# Nanobody variants against a DUF2017 domain-containing protein

The target was a DUF2017 domain-containing protein from Pseudonocardiaceae.

Target sequence: MRDECPLAQIRARARALVAMARDGDTTGLVDALDQLLAEQATGGPGPHQVVGELISAAVQMVELRAGDVPAQTLFAVDIRDDSDEAVAIDHLEPPLRATIRALLAELNGHPDDARFQLELALRDIDLESTLEVVVHALLWTIGMLEWCEEQGVDAPDWLRGAGLAA

Starting nanobody, numbered sequentially along the chain: DVQLVESGGGLVQAGGSLRLSCAASGFTFSSAIMYWGRQAPGKGREWVSFIFSKSNSRAYASSVKGRFTISRDNAKNTLYLQMNNLKPEDTALYYCAKFSLDSGVSRTSWGQGTQVTVSS

The two are predicted to dock like this:
């Protein structure tokens, strides 16, 4: 296990968000999201790194599920317009569109390109768009984690047992 | 000055539907991220759904996904939660809230709430 690893700190933050969202800890979740956004405002890379780890974990779990439900369908279902219609990727706001494209790049074996694209997408956007990206990445990962638990499939080690409300 | 007033709760049998409303004032509603939360007896507060202002994208807790639909009407400054196929475990005080990007949601954001009781 790595000593003083920025990855471990990023994953600890991502895991805490997963646990709070799953446990229904609304106050904790809101506070943690505020902290994450505040770190971006001070020039920290926090949001894009957290999103990157969540997407990487979601991709790993999607690959275990391959053939059951296309990954784009799982992620597209959570994004709807005022008429409750699924929004096509090309019609999404640019930050969320870039995030989904980064997820697809990682699925295609290009994780460094995915992380670079996330950094670019999240660097100069407003706080609401950053929050939207974090929340959707969080929920995509939670959905896959819950599928793994239901099927008895091993989720990534750092996410197993996060928010054991079920 | 932020005021959020929930309504539309009541007693309903399992499998039934209710539509909750949240009348908002004291802020620019069309620019706000809004959400519904709930608090069941003996439990902490649980988030239910978010709706974002710029994209109108929506997010749902896994326990309600596919059954609940959040929506907003910016002309009426009103947030809605359509709850279908209700279950006894949905019994809770439901509150709406404004998500603050500068600070957490204040306790006035979930005011008195509206009670939803689902009988088996």
């Amino acid at each position: 296990m790595r000593d003083e690893c920025p990855l471990a700190q990023i994953r600890a933050r991502a895991r805490a968000l997963v646990a709070m969202a799953r446990d229904g800890d609304t106050t904790g979740l809101v506070d943690a999201l505020d902290q994450l956004l505040a770190e971006q405002a001070t020039g920290g890379p926090g949001p894009h790194q957290v999103v990157g780890e969540l997407i990487s974990a979601a991709v790993q779990m999607v690959e275990l599920r391959a053939g059951d439900v296309p990954a784009q369908t799982l992620f597209a279902v959570d994004i709807r317009d005022d008429s409750d219609e699924a929004v096509a990727i090309d019609h999404l706001e640019p930050p969320l569109r870039a995030t989904i494209r980064a997820l697809l790049a990682e699925l295609n074996g290009h994780p460094d390109d995915a992380r670079f694209q996330l950094e670019l997408a999240l660097r100069d956007i407003d706080l609401e768009s950053t929050l939207e990206v974090v929340v959707h990445a969080l929920l995509w990962t939670i959905g896959m984690l819950e599928w793994c638990e239901e099927q008895g499939v091993d989720a990534p080690d750092w996410l197993r047992g996060a928010g054991l409300a079920a | 000055d932020v005021q959020l007033v929930e309504s539309g709760g009541g007693l309903v049998q399992a499998g039934g539907s209710l539509r909750l409303s949240c009348a908002a004032s004291g802020f620019t509603f069309s620019s706000a991220i809004m959400y519904w939360g709930r608090q069941a007896p003996g439990k902490g507060r649980e988030w239910v759904s978010f709706i974002f202002s710029k994209s109108n994208s929506r997010a749902y807790a896994s326990s309600v996904k596919g059954r609940f639909t959040i929506s907003r009407d910016n002309a009426k400054n009103t947030l809605y939660l359509q709850m279908n196929n209700l279950k006894p475990e949905d019994t809770a005080l439901y509150y709406c809230a404004k998500f603050s990007l500068d600070s957490g949601v204040s306790r006035t954001s979930w005011g008195q709430g509206t009670q939803v009781t689902v009988s088996s």

Every structure and binding outcome described here was computed, and none was measured.

## CDR2 against the target helix

The first design carried A59R, and its predicted affinity fell far below that of the starting baseline. This CDR2 alanine had only grazed V135 and L139 on a target helix. Arginine probably brought too much bulk and charge to that nonpolar surface, although the variant could not be placed reliably enough to see how.

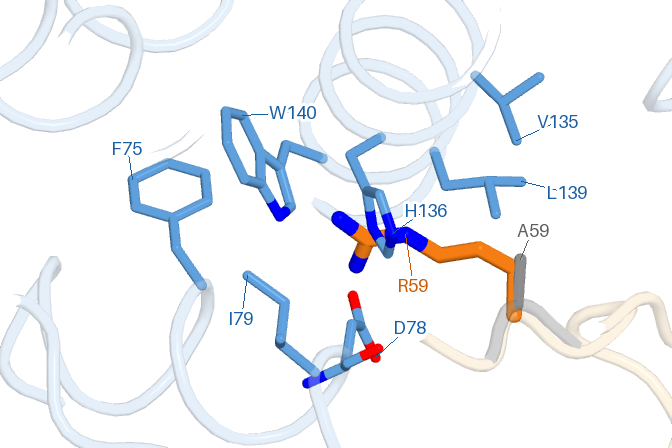
A59R overlaid on the baseline pose near target V135, H136 and L139, with the old side chain gray, the new one orange and target residues blue. Each close-up shows one of several predicted models, with close polar atoms joined by dashes; the text follows the consensus of the predictions, so the two can differ.

With F52Y, also in CDR2, modelled binding deteriorated sharply. The phenylalanine had rested against target L131, E132 and V135. Tyrosine adds only a hydroxyl, yet no dependable pose emerged, suggesting that the site lacked either room for that group or a hydrogen-bond partner to pay for burying it.

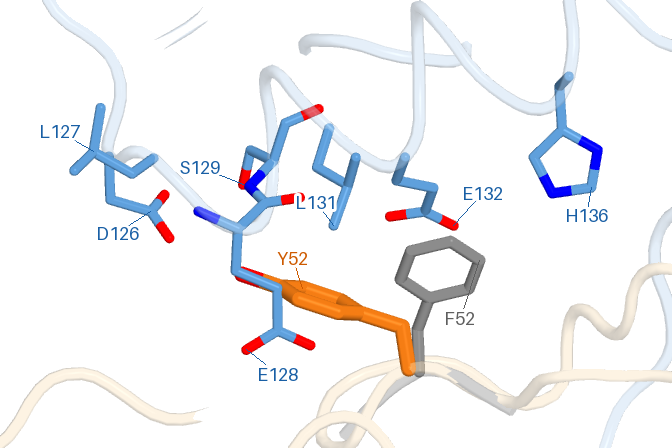
F52Y overlaid on the baseline pose beside target E128, L131 and E132.

Combining F52Y with N56D and G104S gave a much worse predicted binder than the baseline. Binder N56 had hydrogen-bonded to target D82, so an aspartate there risked repulsion, while G104 in CDR3 had just brushed target D34. The binding mode was uncertain. Since F52Y was damaging alone, the result showed only that the other two mutations did not rescue it.

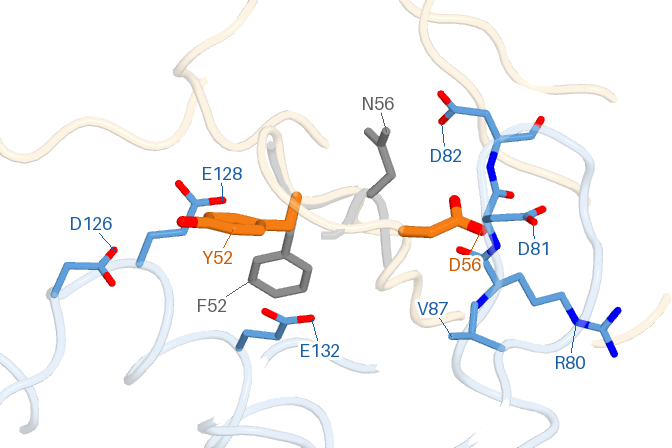
F52Y and N56D on the baseline pose, with target D81, D82, E128 and E132.

The F52S, N56D and R58K variant was computed to bind far less well than the baseline, and had no convincing pose. Serine removed the ring that lay on the target helix, and aspartate again put an acid near target D82. Binder R58 had formed a salt bridge with target D84 and a hydrogen bond to the backbone of target D81. Lysine kept the charge but perhaps not the geometry for both. Any of the three could have contributed.

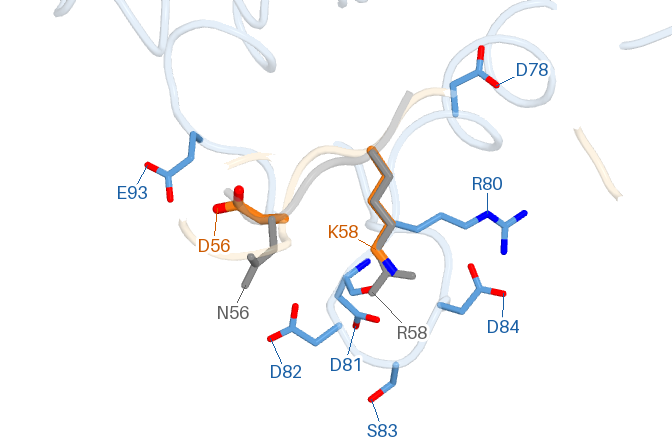
N56D and R58K on the baseline pose, near target D81, D82 and D84.

## Across the three CDR loops

In the V105Y variant, the predicted association was weaker than in the baseline. This CDR3 valine had made no persistent contact with the target, and the variant gave no trustworthy complex, so the contacts did not explain the loss.

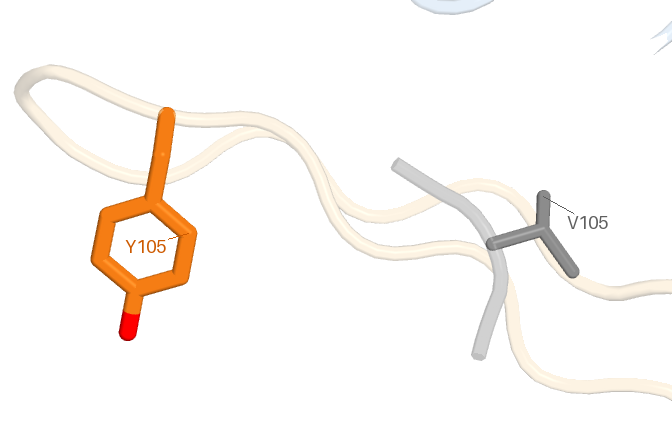
V105Y on the baseline pose, with no target residue close enough to draw.

The S57F variant's predicted affinity decreased steeply. This CDR2 serine had sat against target I79 while hydrogen-bonding to target E132 and H136. Phenylalanine cannot make those bonds and needs much more space. Either difference might have accounted for the loss, though the variant's placement was too uncertain to tell.

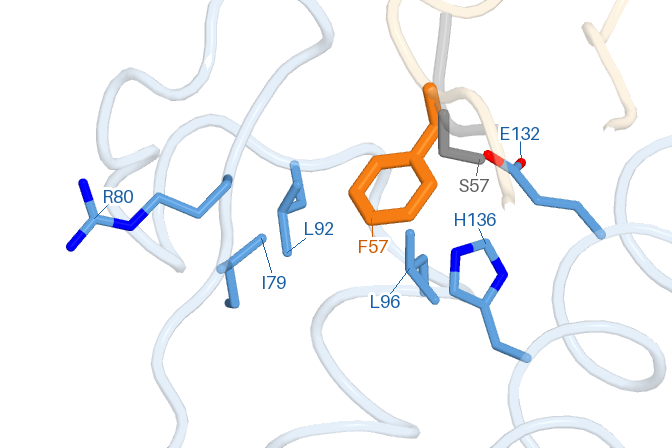
S57F among target I79, L92, L96, E132 and H136.

With Y35I, F52R and S57H together, computed binding deteriorated badly, leaving no reliable pose. Isoleucine removed the CDR1 ring that had leaned on target T26. Arginine brought a charge toward target L131 and V135, albeit with the acidic target E132 nearby, and histidine may have been too large to reproduce the serine's hydrogen bonds. Their effects could not be separated.

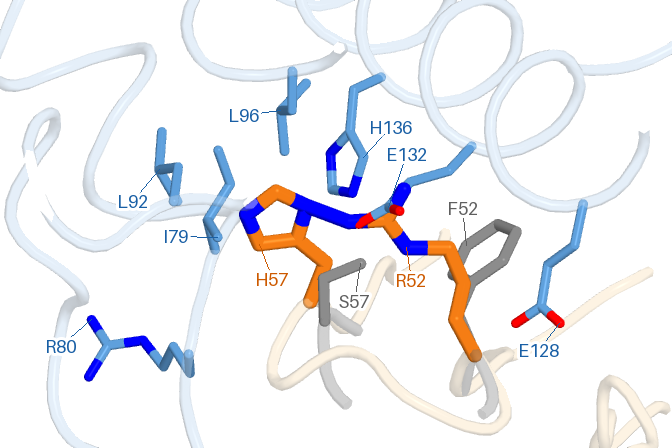
F52R and S57H on the baseline pose, with target I79, E128, E132 and H136.

I33V, V105T and T108L made a much better predicted binder, and this design became the baseline. In CDR1, V33 kept the isoleucine's contact with target E128. In CDR3, T105 still had no lasting partner, whereas L108 packed against target T26, where the threonine had made no stable contact. Its neighbor R107 also settled onto target V30 and formed a salt bridge with target D34, although framework W47 lost a backbone hydrogen bond to target T26. Closer engagement of CDR3 was a plausible source of the gain, but no single mutation could be credited.

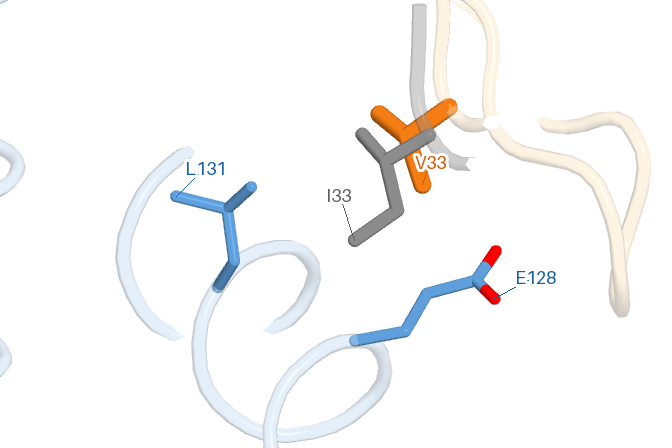
I33V beside target E128 and L131.

The V33Y, S55R and R107L variant was predicted to bind far worse than this new baseline. Tyrosine added bulk where the valine had met target E128. Arginine replaced a small CDR2 serine that had touched target E93 and hydrogen-bonded to target E132. Leucine might still have packed against target V30, but could not keep the salt bridge to target D34. Without a credible pose, all three remained suspects.

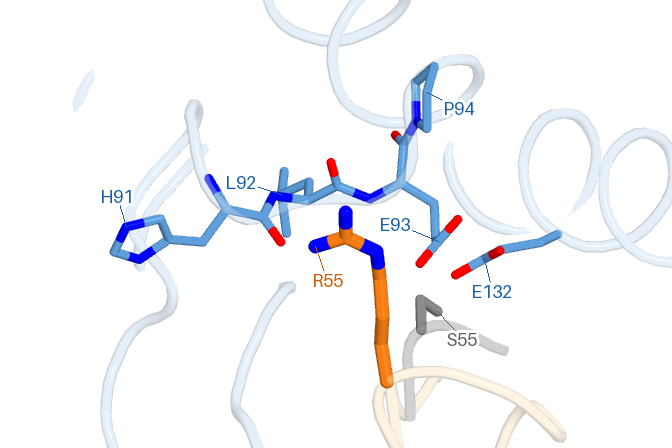
S55R on the baseline pose, near target L92, E93 and E132.

## CDR2 beside the target strand and acidic loops

With K54Y, N56H and R58Y, the modelled interaction was much weaker than in the baseline, and its geometry was unresolved. Binder K54 had paired with target D126 and lain against target E128, while binder N56 and R58 now only skimmed the region around target R80. Removing two positive charges and crowding three rings into CDR2 probably suited this largely acidic surface poorly.

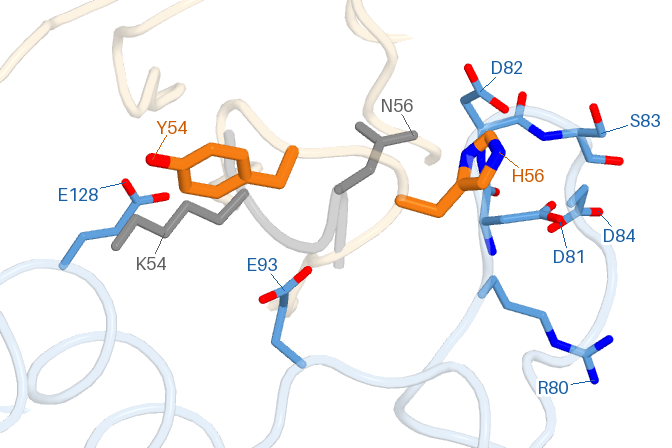
K54Y and N56H on the baseline pose, with target R80, D81, D82 and E128.

The N56G variant's predicted affinity increased greatly, and the mutation was carried into the baseline. The asparagine had made only glancing contact with target R80 and D81, and the glycine made similarly light contact with the target strand from D78 to R80. Elsewhere, framework K65 gained a hydrogen bond to the backbone of target A76, while binder S53 and K54 lost backbone hydrogen bonds to target E128. Glycine has no side chain and allows unusual backbone angles, so it may have let the loop sit more comfortably beside the strand.

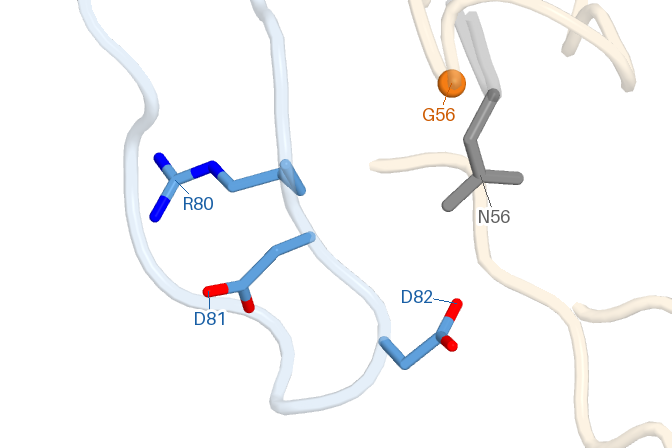
N56G near target R80, D81 and D82.

With Y35K, S57E and A59L, predicted binding dropped far below the baseline, and no pose was well supported. Binder Y35 had offered both packing and a hydrogen bond to target T26, which a flexible lysine was unlikely to match. Glutamate put a negative charge where the serine had bonded to target E132, and leucine enlarged an alanine that now lay against target H136. Lost packing, repulsion and crowding were all possible causes.

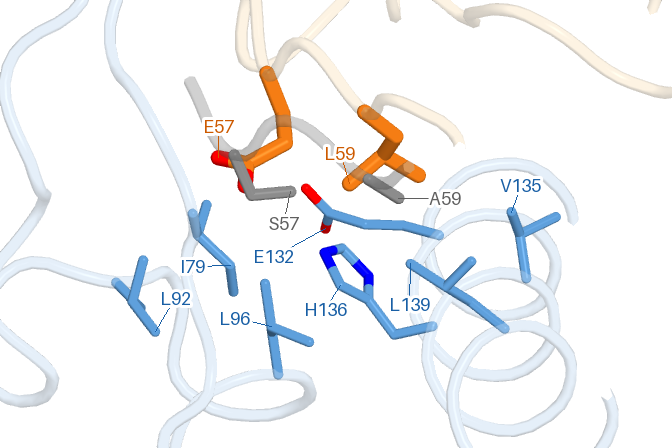
S57E and A59L with target E132, V135, H136 and L139.

S55R, G56E and R107A produced a much poorer binder in the prediction, with no settled orientation. Arginine removed the hydroxyl that had bonded to target E132, and glutamate replaced the flexible glycine with an acid near several target aspartates. Alanine stripped away a CDR3 side chain that by now covered target T27 and V30 and formed salt bridges with target D31 and D34. The design did not isolate any of these costs.

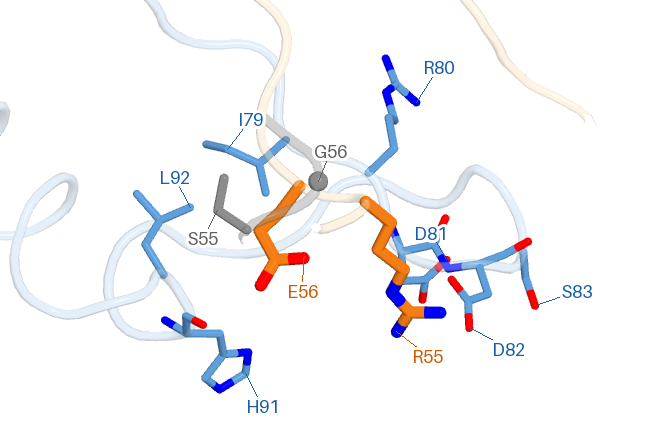
S55R and G56E on the baseline pose, near target I79, R80, D81 and D82.

The single mutant K54Y was computed to be a far worse binder than the baseline. Tyrosine might have replaced the lysine's packing against target E128, but not its salt bridge with target D126. The variant could not be positioned with confidence, so the likely explanation, a need for positive charge at that acidic edge, remained an inference.

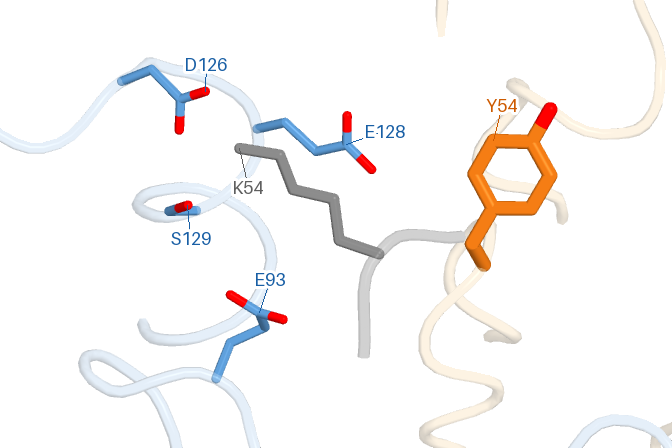
K54Y on the baseline pose, beside target D126, E128 and S129.

## The nonpolar surfaces of the helices

In the S57F, A59V and L108F variant, predicted binding was much weaker than in the baseline. All three new side chains found partners: F57 met target I79, V87, L92 and L96, V59 exchanged target H136 for V135 and L139, and F108 exchanged target T26 for T27 and V30. Binder S53, K54 and R58 even regained earlier hydrogen bonds.

However, the serine's bonds to target E132 and H136 were gone. Binder W47 also lost contact with target L138, binder F52 left target V135, and binder R58 lost its backbone pairing with target D78. The new hydrophobic contacts apparently did not make up for the polar bonds and packing they displaced.

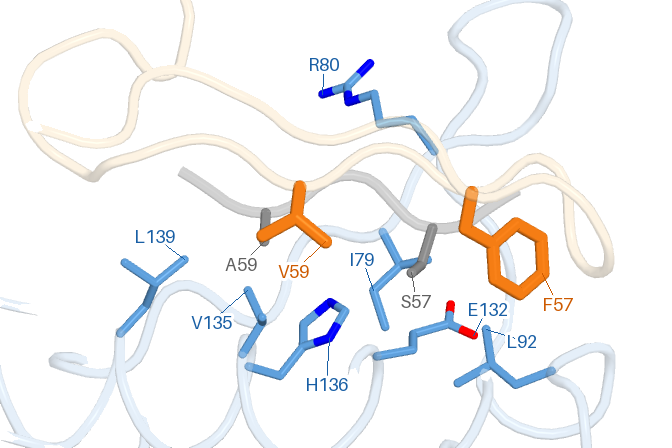
S57F and A59V among target I79, L92, V135, H136 and L139.

With Y35S, F52V and F99L, modelled binding deteriorated severely, and no clear pose remained. Each mutation exchanged an aromatic ring for something smaller. Binder Y35 had covered target T26, binder F52 had lain across target L131, E132 and V135, and F99 in CDR3 had spanned target T26, V30 and L131. Shrinking them together probably left the middle of the interface underpacked.

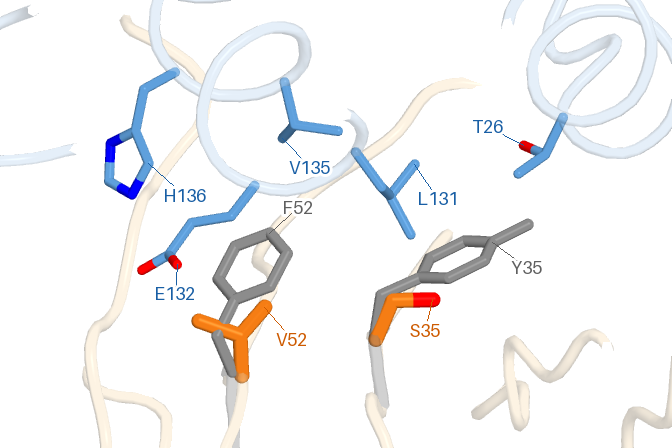
F52V and Y35S on the baseline pose, with target T26, L131, E132 and V135.

## The interface as a whole

The highest-ranked design carried I33V, N56G, V105T and T108L. It had a confidently modelled interface and was predicted to bind far better than the starting nanobody.

Its sequence: DVQLVESGGGLVQAGGSLRLSCAASGFTFSSAVMYWGRQAPGKGREWVSFIFSKSGSRAYASSVKGRFTISRDNAKNTLYLQMNNLKPEDTALYYCAKFSLDSGTSRLSWGQGTQVTVSS

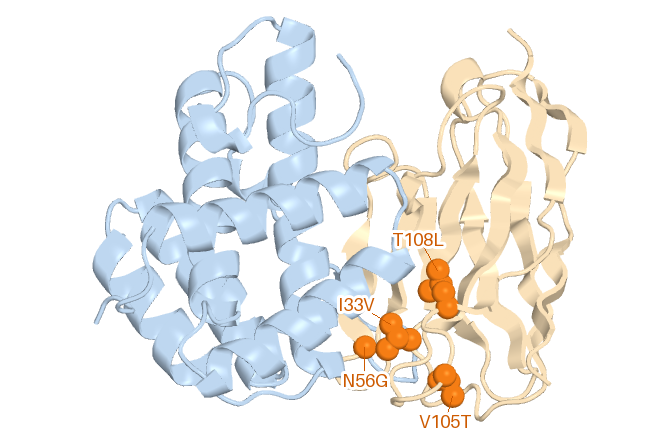
The whole final complex, with the target pale blue, the binder pale orange and side chains that differ from the start as orange spheres.

The predictions favored an aromatic center laid across two target helices. Binder Y35, W47, F50, F52 and F99 covered a surface that included target T26, L29, V30, L131, V135 and L139, with binder V33, L101 and L108 packing around them. The evidence was most direct for F52, where even tyrosine was poorly tolerated.

In CDR2, they favored small residues: glycine at 56 beside the target strand, alanine at 59 against target H136, and serines at 55 and 57 to hydrogen-bond to target E132, with the latter also reaching target H136. At the acidic margins, they favored long, positive side chains, with binder K54 facing target D126 and binder R107 facing target D31 and D34. Support for binder S55 and R107 came only from contacts and combined mutations.

The changes to avoid, by these predictions, were shrinking the central rings, removing the peripheral positive charges, and putting bulky residues at binder positions 55 to 57 or 59, even where the extra bulk found hydrophobic partners.